# Substitutions in a minibinder against a histidine kinase

The target surface consists of a helical face rich in tyrosine and leucine, an adjacent strand edge and scattered charged side chains. It belongs to a histidine kinase from a Caldilineaceae bacterium, and the sequence may represent a single domain.

Target sequence: MSADVTCAASGLSVPLLFALKLDVDDFQREWSRCNLLANYAGEYIAYQYTQRERAENLISTITNEFLEAVIAVAPSGTWLSLRYQQIAGDLSIEAEHDVSANIRTVYLNFLNALKREESRQHYFELLVAEEPAATKFNQLGLMMLMHDFNVQFITEFSAEGGRLKIQLLTQIEALIT

The starting binder has 69 residues and meets this surface with two helices, a short strand and loops.

Starting binder: NDDDDDAAEDEFFKVLSHADALEVQKEFLEQLVENGKMSEEDAERLLKLFKEFLELFPDAEIKLPIPPR

In silico complex, binder last:
């Protein structure tokens, strides 16, 4: 009776907020469609937080940057699975998608380096390096999420399927001043 | 427990038609308003935003929490 509309079934604590399966091609003007989805997620989720307007802005910003990064490496003609969950006070945003074959190795190596303790130094080196022309995806956006928004990334790549599962974890309340 | 449980129920969520997703979202927002967690104005704006999303992503598959009984 007092169970929330979020999935709070006893024995299975799966606090799913919503899940979507989207056609990557629908992001042909990905900035505007990324922003629409980000604004919806921000408004939809923010009512779980005391400082609603700040949470809304943070979630929208984080979602938009995350989606832009995902779409940048997903090949056309494929699908994106997106899941939003609340896990023990953390907001979890999980994407599952194909990664374009021509950038796959470089991208996966970048994601592994991003998780290492040296990532802050790599972020600084990327900002001052002339190598920006050598990358075909949004390295700065992902590093900004990690270093400026304290996001954690958890990744799992299926070599046989060619799909990446990337999970973003963030403590929205810790970011609210 | 493996096969029969999966066959009787996929997961906790099912892919909803856009019409069903809209109704589920509408009911969820109405509950938030009745519980004092959202204003009617905010609920109407969020529902309109969801409708715009459905128009821009006509092939989207949508899973929402199944309301508890």
């Amino acid at each position: 009776m007092s169970a929330d509309v979020t999935c709070a079934a006893s024995g299975l604590s799966v606090p799913l907020l919503f899940a979507l399966k989207l056609d990557v091609d629908d992001f042909q003007r990905e900035w505007s469609r990324c922003n629409l989805l980000a604004n919806y997620a921000g408004e939809y989720i923010a009512y779980q937080y005391t400082q609603r307007e700040r949470a809304e802005n943070l979630i929208s910003t984080i979602t938009n940057e995350f989606l832009e990064a995902v779409i940048a490496v997903a090949p056309s003609g494929t699908w994106l699975s997106l899941r939003y969950q609340q896990i023990a006070g953390d907001l979890s945003i999980e994407a599952e998608h194909d990664v374009s074959a021509n950038i796959r190795t470089v991208y996966l190596n970048f994601l592994n380096a991003l998780k290492r303790e040296e990532s802050r130094q790599h972020y600084f080196e990327l900002l001052v390096a002339e190598e920006p022309a050598a990358t075909k995806f949004n390295q700065l956006g992902l590093m900004m999420l990690m270093h400026d928004f304290n996001v954690q990334f958890i990744t799992e790549f299926s070599a046989e399927g060619g799909r990446l599962k990337i999970q973003l974890l963030t403590q929205i309340e810790a970011l609210i001043t | 427990n493996d096969d029969d449980d999966d066959a009787a129920e996929d997961e906790f969520f099912k892919v909803l038609s856009h019409a069903d997703a809209l109704e589920v979202q509408k009911e969820f927002l109405e509950q938030l308003v009745e519980n004092g967690k959202m204003s009617e104005e905010d609920a109407e704006r969020l529902l309109k935003l969801f409708k715009e999303f459905l128009e821009l992503f006509p092939d989207a598959e949508i899973k929402l929490p199944i309301p508890p009984r």

All structures and binding effects here are computed estimates that still need testing by experiment. Each step modifies the running best, initially the starting binder, and is compared with it.

## Step 1: F57→R

Binder loop residue F57 rests against target L22, D26, F27 and R33. How does F57→R alter the interaction?

Result: The predicted interaction is greatly diminished, and F57 stays. No reliable bound arrangement emerges. Arginine probably suits this partly hydrophobic site poorly and brings positive charge near target R33.

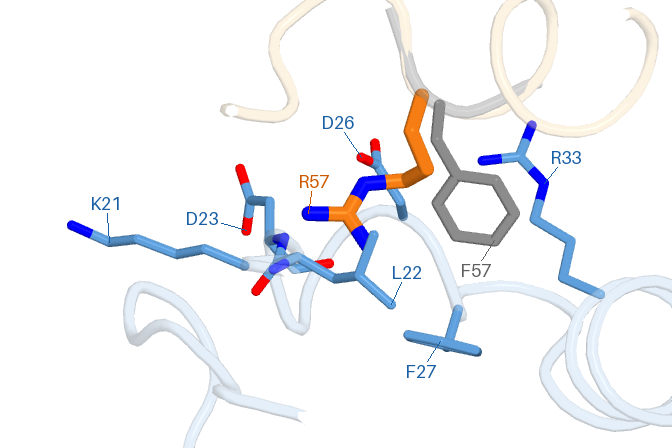
F57→R, overlaid on the earlier design's pose, near target L22, D26, F27 and R33, with the old side chain gray, the new one orange and target residues blue. Each close-up shows one of several predicted models, with close polar atoms joined by dashes; the description keeps to bonds found in a majority of the models.

## Step 2: Q25→N

In the binder's first helix, Q25 hydrogen-bonds to target Y40 and touches Y44. What happens to binding with Q25→N?

Result: Predicted binding decreases, so Q25 is kept. Asparagine preserves the hydrogen bond but loses the Y44 contact, suggesting that glutamine's extra reach matters.

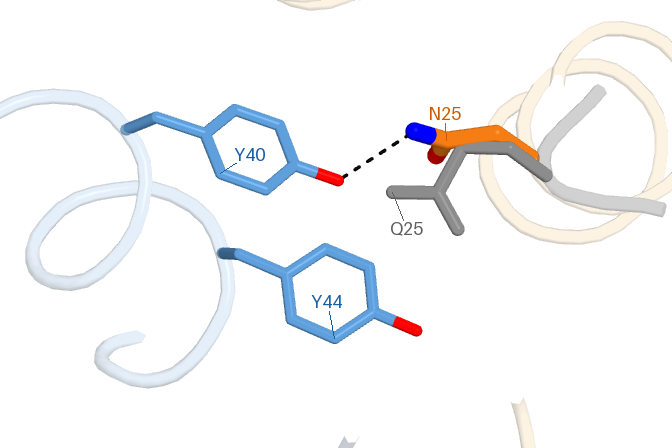
Q25→N with target Y40 and Y44.

## Step 3: F13→Y

Binder loop residue F13 leans on target L16. Does F13→Y strengthen the binder's hold?

Result: No, predicted binding stays roughly where it was, and F13 remains. Tyrosine keeps the contact and adds a hydrogen bond to the L16 backbone, which may merely replace one to water. Contacts elsewhere are both gained and lost.

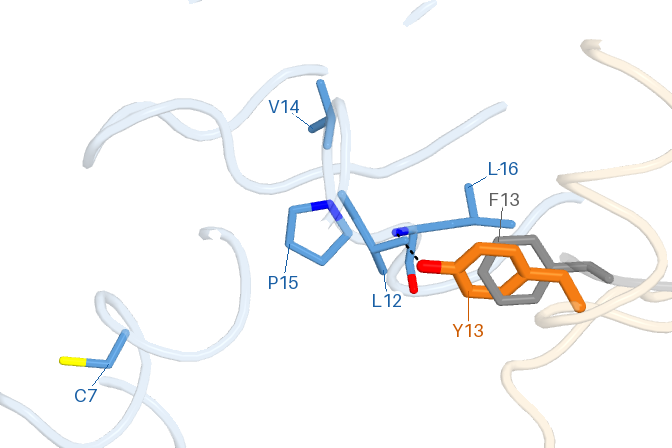
F13→Y with target V14, P15 and L16.

## Step 4: F28→W

F28, in the binder's first helix, lies against target Y44. Does F28→W leave binding better or worse than in the running best?

Result: Better, by prediction, and this becomes the running best. Yet tryptophan only grazes Y44, while binder D42 loses its salt bridge to target R52 and binder L49 leaves Y40. The contacts do not explain the gain.

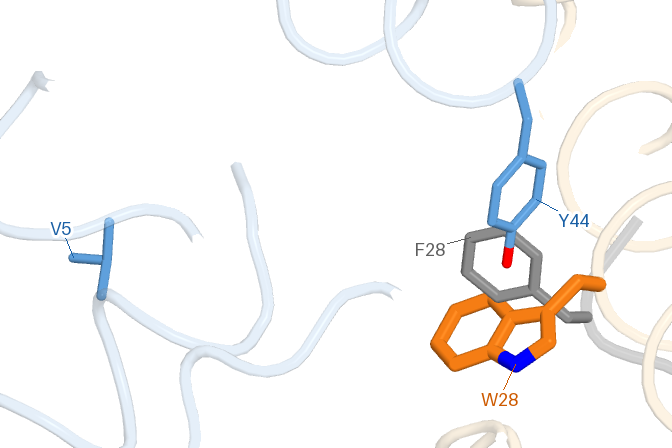
F28→W with target V5 and Y44.

## Step 5: Q25→A, R45→G and L56→F

Binder Q25 hydrogen-bonds to target Y40. In the binder's second helix, R45 forms a salt bridge with target E43, and L56 touches target R33, with a backbone hydrogen bond. How do Q25→A, R45→G and L56→F alter the interaction?

Result: The modelled interaction is much diminished, and the set is dropped. A25 and G45 make no lasting target contact, F56 lies against L36, and the binder shifts. Lost polar bonds and glycine's tendency to destabilize helices could contribute, but no substitution can be singled out.

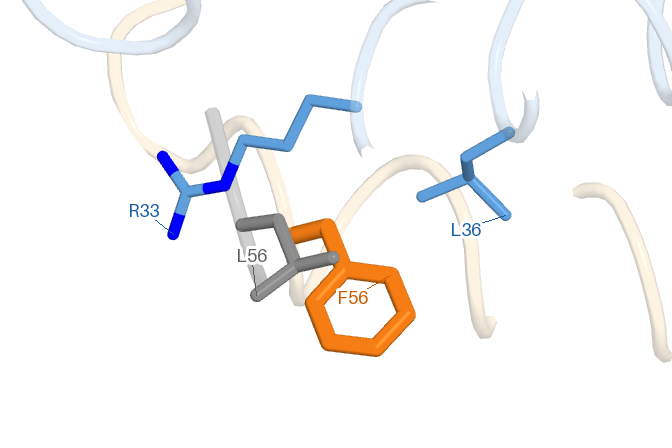
L56→F with target R33 and L36.

## Step 6: F53→I

From the binder's second helix, F53 contacts target L20, L22, L36 and L37. What happens to binding with F53→I?

Result: Predicted binding increases, and I53 joins the running best. Isoleucine keeps L36 and L37, leaves the strand leucines and reaches Y40, while binder L49 gains contact with target N39. A compact hydrophobic side chain may let the helices fit together better.

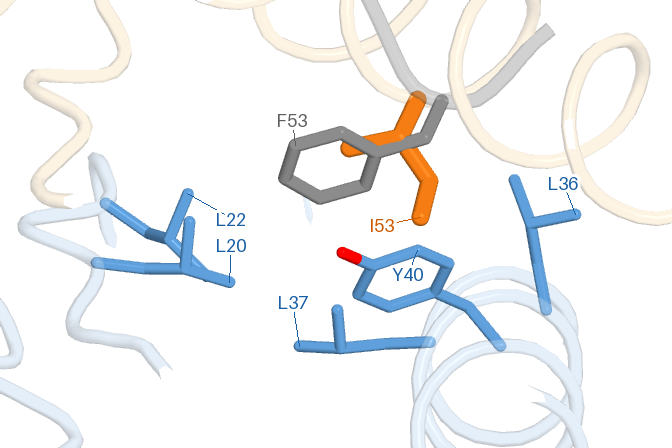
F53→I with target L20, L22, L36, L37 and Y40.

## Step 7: L46→V, L56→D and L64→M

In the binder's second helix, L46 sits against target Y40, E43 and Y44, and L56 touches R33, with a backbone hydrogen bond. Binder loop residue L64 contacts target F18 and Y44. Do L46→V, L56→D and L64→M strengthen the hold?

Result: Yes, computed binding strengthens, and all three are carried forward. V46 keeps the same partners, and M64 retains only Y44. D56 preserves its contacts, adds L36 and forms a salt bridge with R33. That charge pairing is a plausible contributor, though the substitutions are not tested separately.

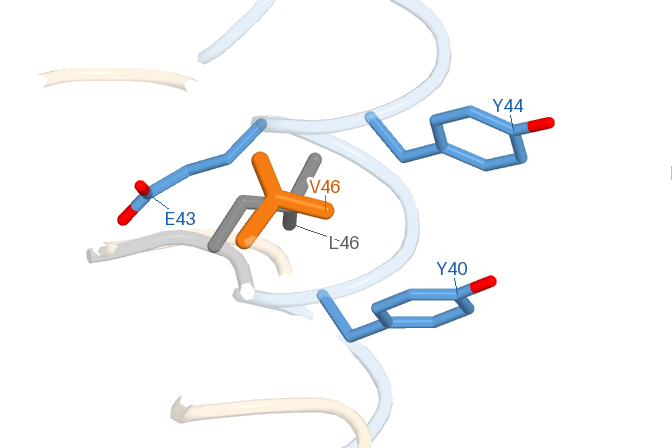
L46→V with target Y40, E43 and Y44.

## Step 8: F13→Q

Binder F13 still touches target L16. Is binding better or worse with F13→Q?

Result: Neither; predicted binding looks about equal, and F13 is retained. Glutamine leaves L16 and only brushes target R83, so the ring's contact seems to contribute little.

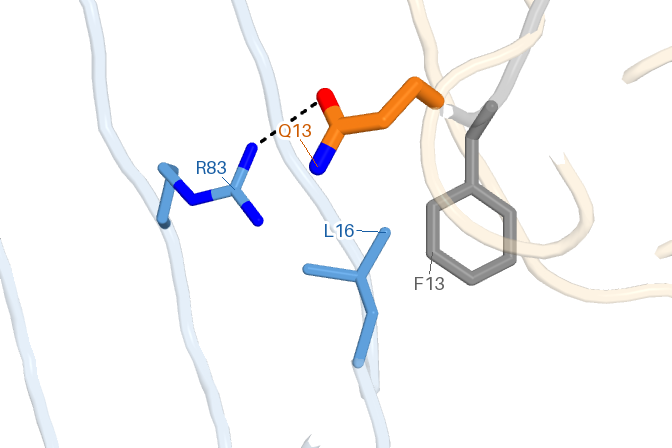
F13→Q with target L16 and R83.

## Step 9: D10→N, L32→Y and D42→E

Binder loop residue D10 forms a salt bridge with target R83. On the binder's helices, L32 touches target Y47 and D42 pairs with target R52. How do D10→N, L32→Y and D42→E alter the interaction?

Result: The predicted interaction is essentially unaltered, and none is adopted. N10 loses R83, Y32 adds Y44 contact and a hydrogen bond to Y47, and E42 keeps the salt bridge. Gains and losses may cancel, or each may be small.

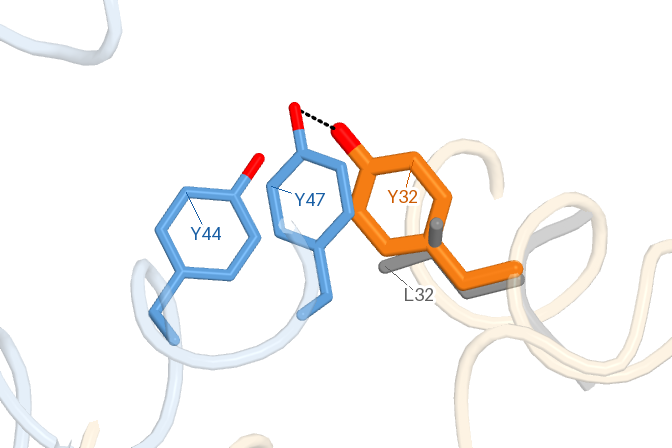
L32→Y with target Y44 and Y47.

## Step 10: E52→L, D56→N and D59→Y

In the binder's second helix, E52 touches target L36 and D56 pairs with R33. Binder loop residue D59 lies near the like-charged target D23. What happens with E52→L, D56→N and D59→Y?

Result: Expected binding stays put, as does the running best. L52 still touches L36, N56 trades the salt bridge for a hydrogen bond, and Y59 skims target K21. Relief of repulsion might offset the lost charge pair, or that pair may matter little.

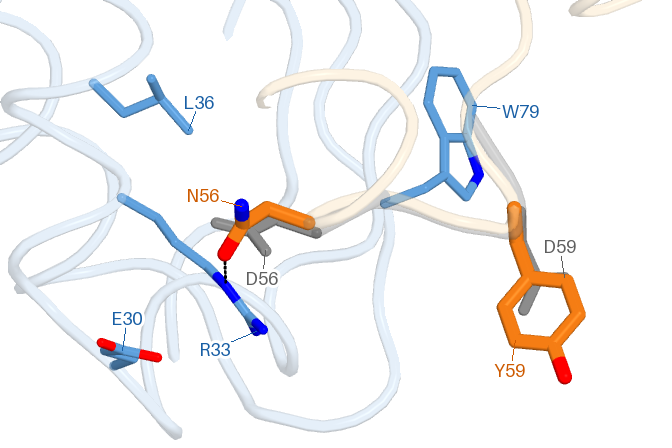
D56→N and D59→Y with target E30, R33, L36 and W79.

## Step 11: L29→V

L29, in the binder's first helix, touches target Y44. Does L29→V strengthen the hold?

Result: No, modelled binding is about the same, and L29 stays. The shorter valine makes no lasting target contact, which suggests this one is dispensable.

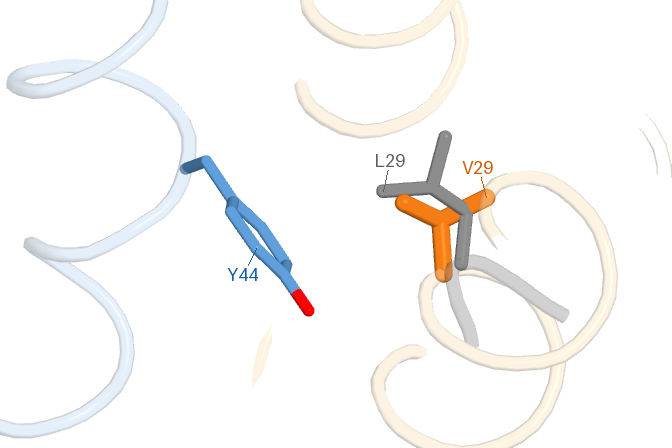
L29→V with target Y44.

## Step 12: I62→V

Binder strand residue I62 rests on target L20. Does I62→V leave binding better or worse?

Result: Neither; the prediction is about equal, and I62 is kept. Valine still meets L20, although binder D56 loses its backbone hydrogen bond to R33. Both side chains are hydrophobic and favor strands, probably making them interchangeable here.

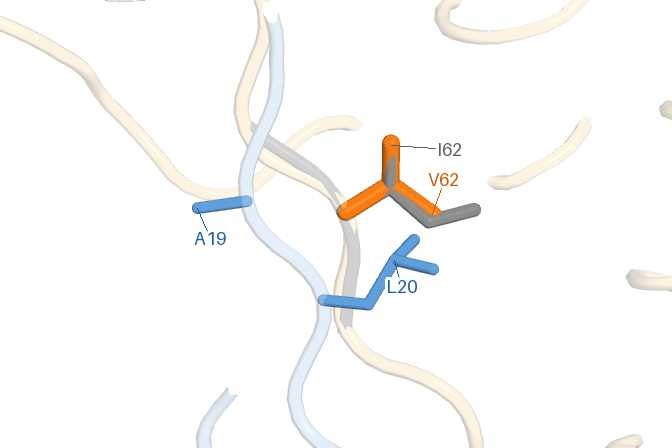
I62→V with target A19 and L20.

## Step 13: L32→K, E61→I and P65→A

Binder helix residue L32 touches target Y47, strand residue E61 contacts and pairs backbones with target K21, and loop residue P65 touches target L16. How do L32→K, E61→I and P65→A alter the interaction?

Result: The computed interaction is diminished, and the set is discarded. K32 adds Y44 contact and a hydrogen bond to Y47, and I61 preserves the strand pairing. A65 loses L16, and binder D56 loses its backbone hydrogen bond. Losing proline's rigidity or the negative charge beside K21 could be responsible, but neither is isolated.

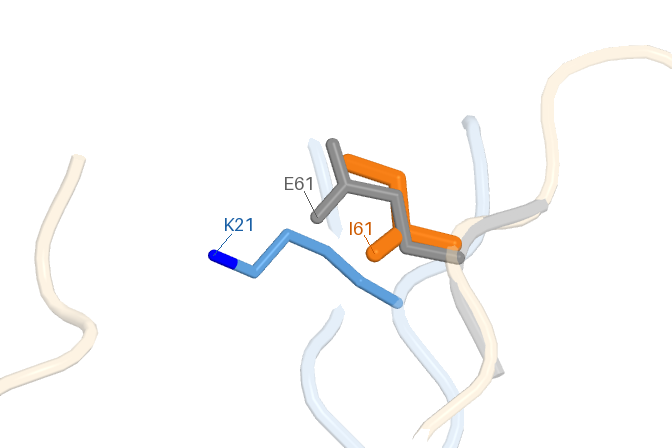
E61→I with target K21.

## Step 14: D2→N, Q25→M and L29→Y

Binder D2, near the N-terminus, has no lasting target contact. Binder Q25 touches and hydrogen-bonds to target Y40, and L29 touches Y44. What happens with D2→N, Q25→M and L29→Y?

Result: Predicted binding decreases sharply, and the running best stands. N2 remains unengaged, M25 touches both tyrosines without the hydrogen bond, and Y29 barely reaches them. The missing bond or a poorly accommodated ring may be the cause.

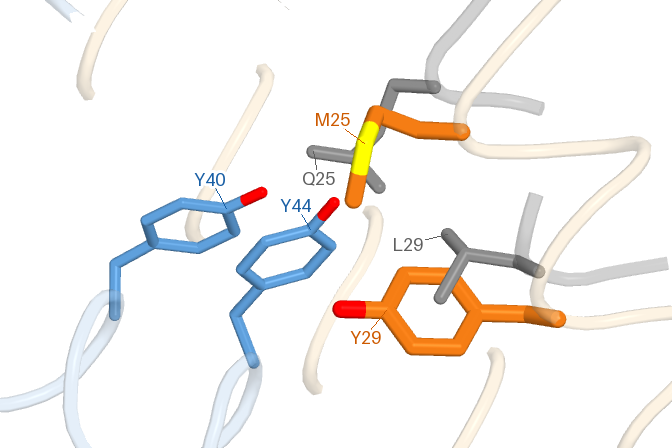
Q25→M and L29→Y with target Y40 and Y44.

## Step 15: F13→H

Binder F13 lies against target L16. Does F13→H strengthen the hold?

Result: No, expected binding hardly moves, and F13 stays. Histidine keeps the contact, so a smaller, more polar ring apparently serves equally well.

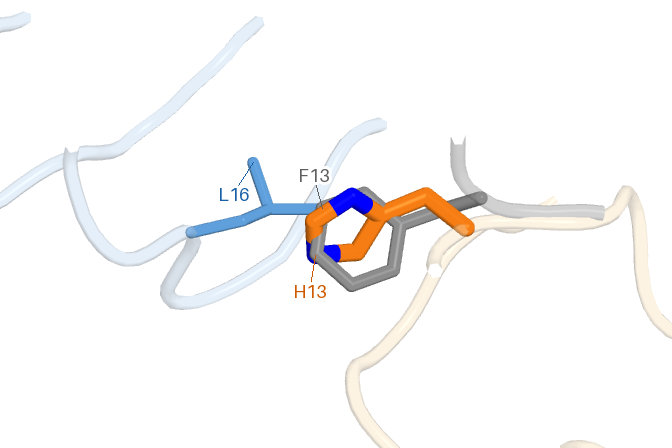
F13→H with target L16.

## Step 16: K63→R

Binder strand residue K63 pairs backbones with target A19. Is binding better or worse with K63→R?

Result: Neither; predicted binding is similar, and K63 is retained. Arginine preserves both the charge and the hydrogen bond, which uses only main-chain atoms.

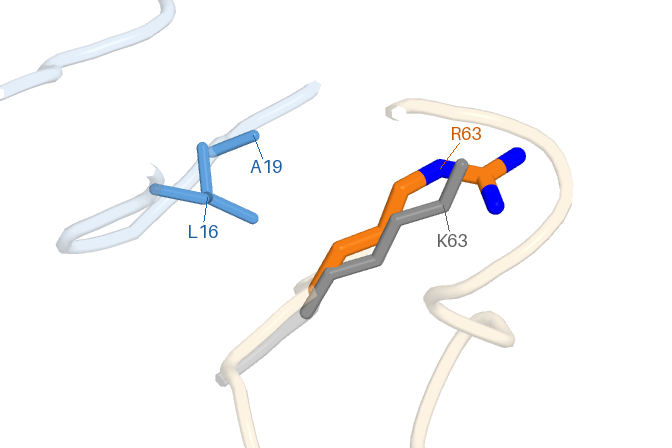
K63→R with target L16 and A19.

## Step 17: F13→L

Binder F13 presents its ring to target L16. How does F13→L alter the interaction?

Result: The modelled interaction is practically unaltered, and F13 remains. Leucine also touches L16. With tyrosine, glutamine and histidine equally tolerated, this position appears permissive.

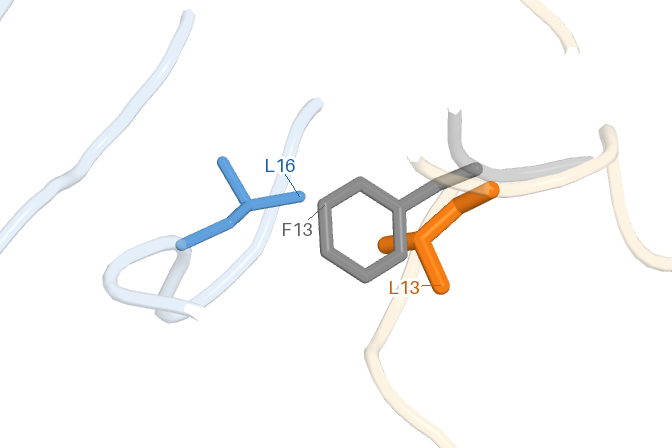
F13→L with target L16.

## The final design

The best design overall comes from step 7 and carries F28→W, L46→V, F53→I, L56→D and L64→M. It is predicted to bind far better than the starting binder, with a confidently modelled interface.

Final binder: NDDDDDAAEDEFFKVLSHADALEVQKEWLEQLVENGKMSEEDAERVLKLFKEILEDFPDAEIKMPIPPR

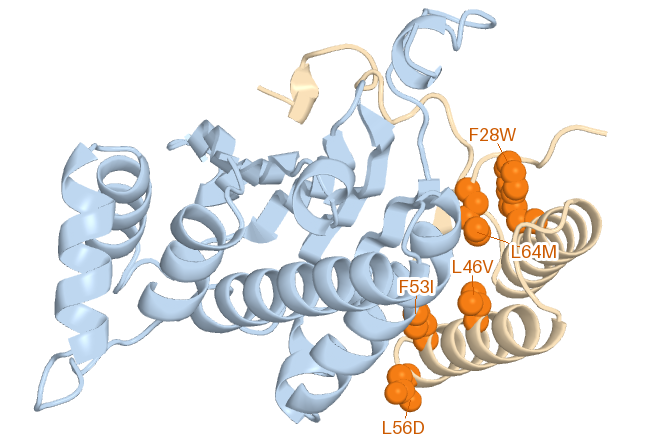
The final complex, with the target pale blue, the binder pale orange and side chains that differ from the start as orange spheres.

## What this target wants from a binder

The predictions favor a hydrophobic center with polar partners around it. At binder position 57, they prefer phenylalanine to arginine against target L22 and F27. At 53, they prefer compact isoleucine to phenylalanine against target L36, L37 and Y40. Binder V46, L49 and F50 extend this packing around Y40, while Q25 supplies a hydrogen bond with suitable reach. Tryptophan is favored at 28 for unclear reasons.

Binder residues 61 to 63 pair with the target strand, with isoleucine or valine facing L20. Binder R45 complements target E43, and aspartate or asparagine at 56 suits target R33, though these are tested only in combinations. Binder position 13 accepts varied side chains.

The predictions argue against arginine at 57 and shortening Q25 to asparagine, and the combinations removing Q25's hydrogen bond also fare badly. An added contact alone is no assurance of better predicted binding.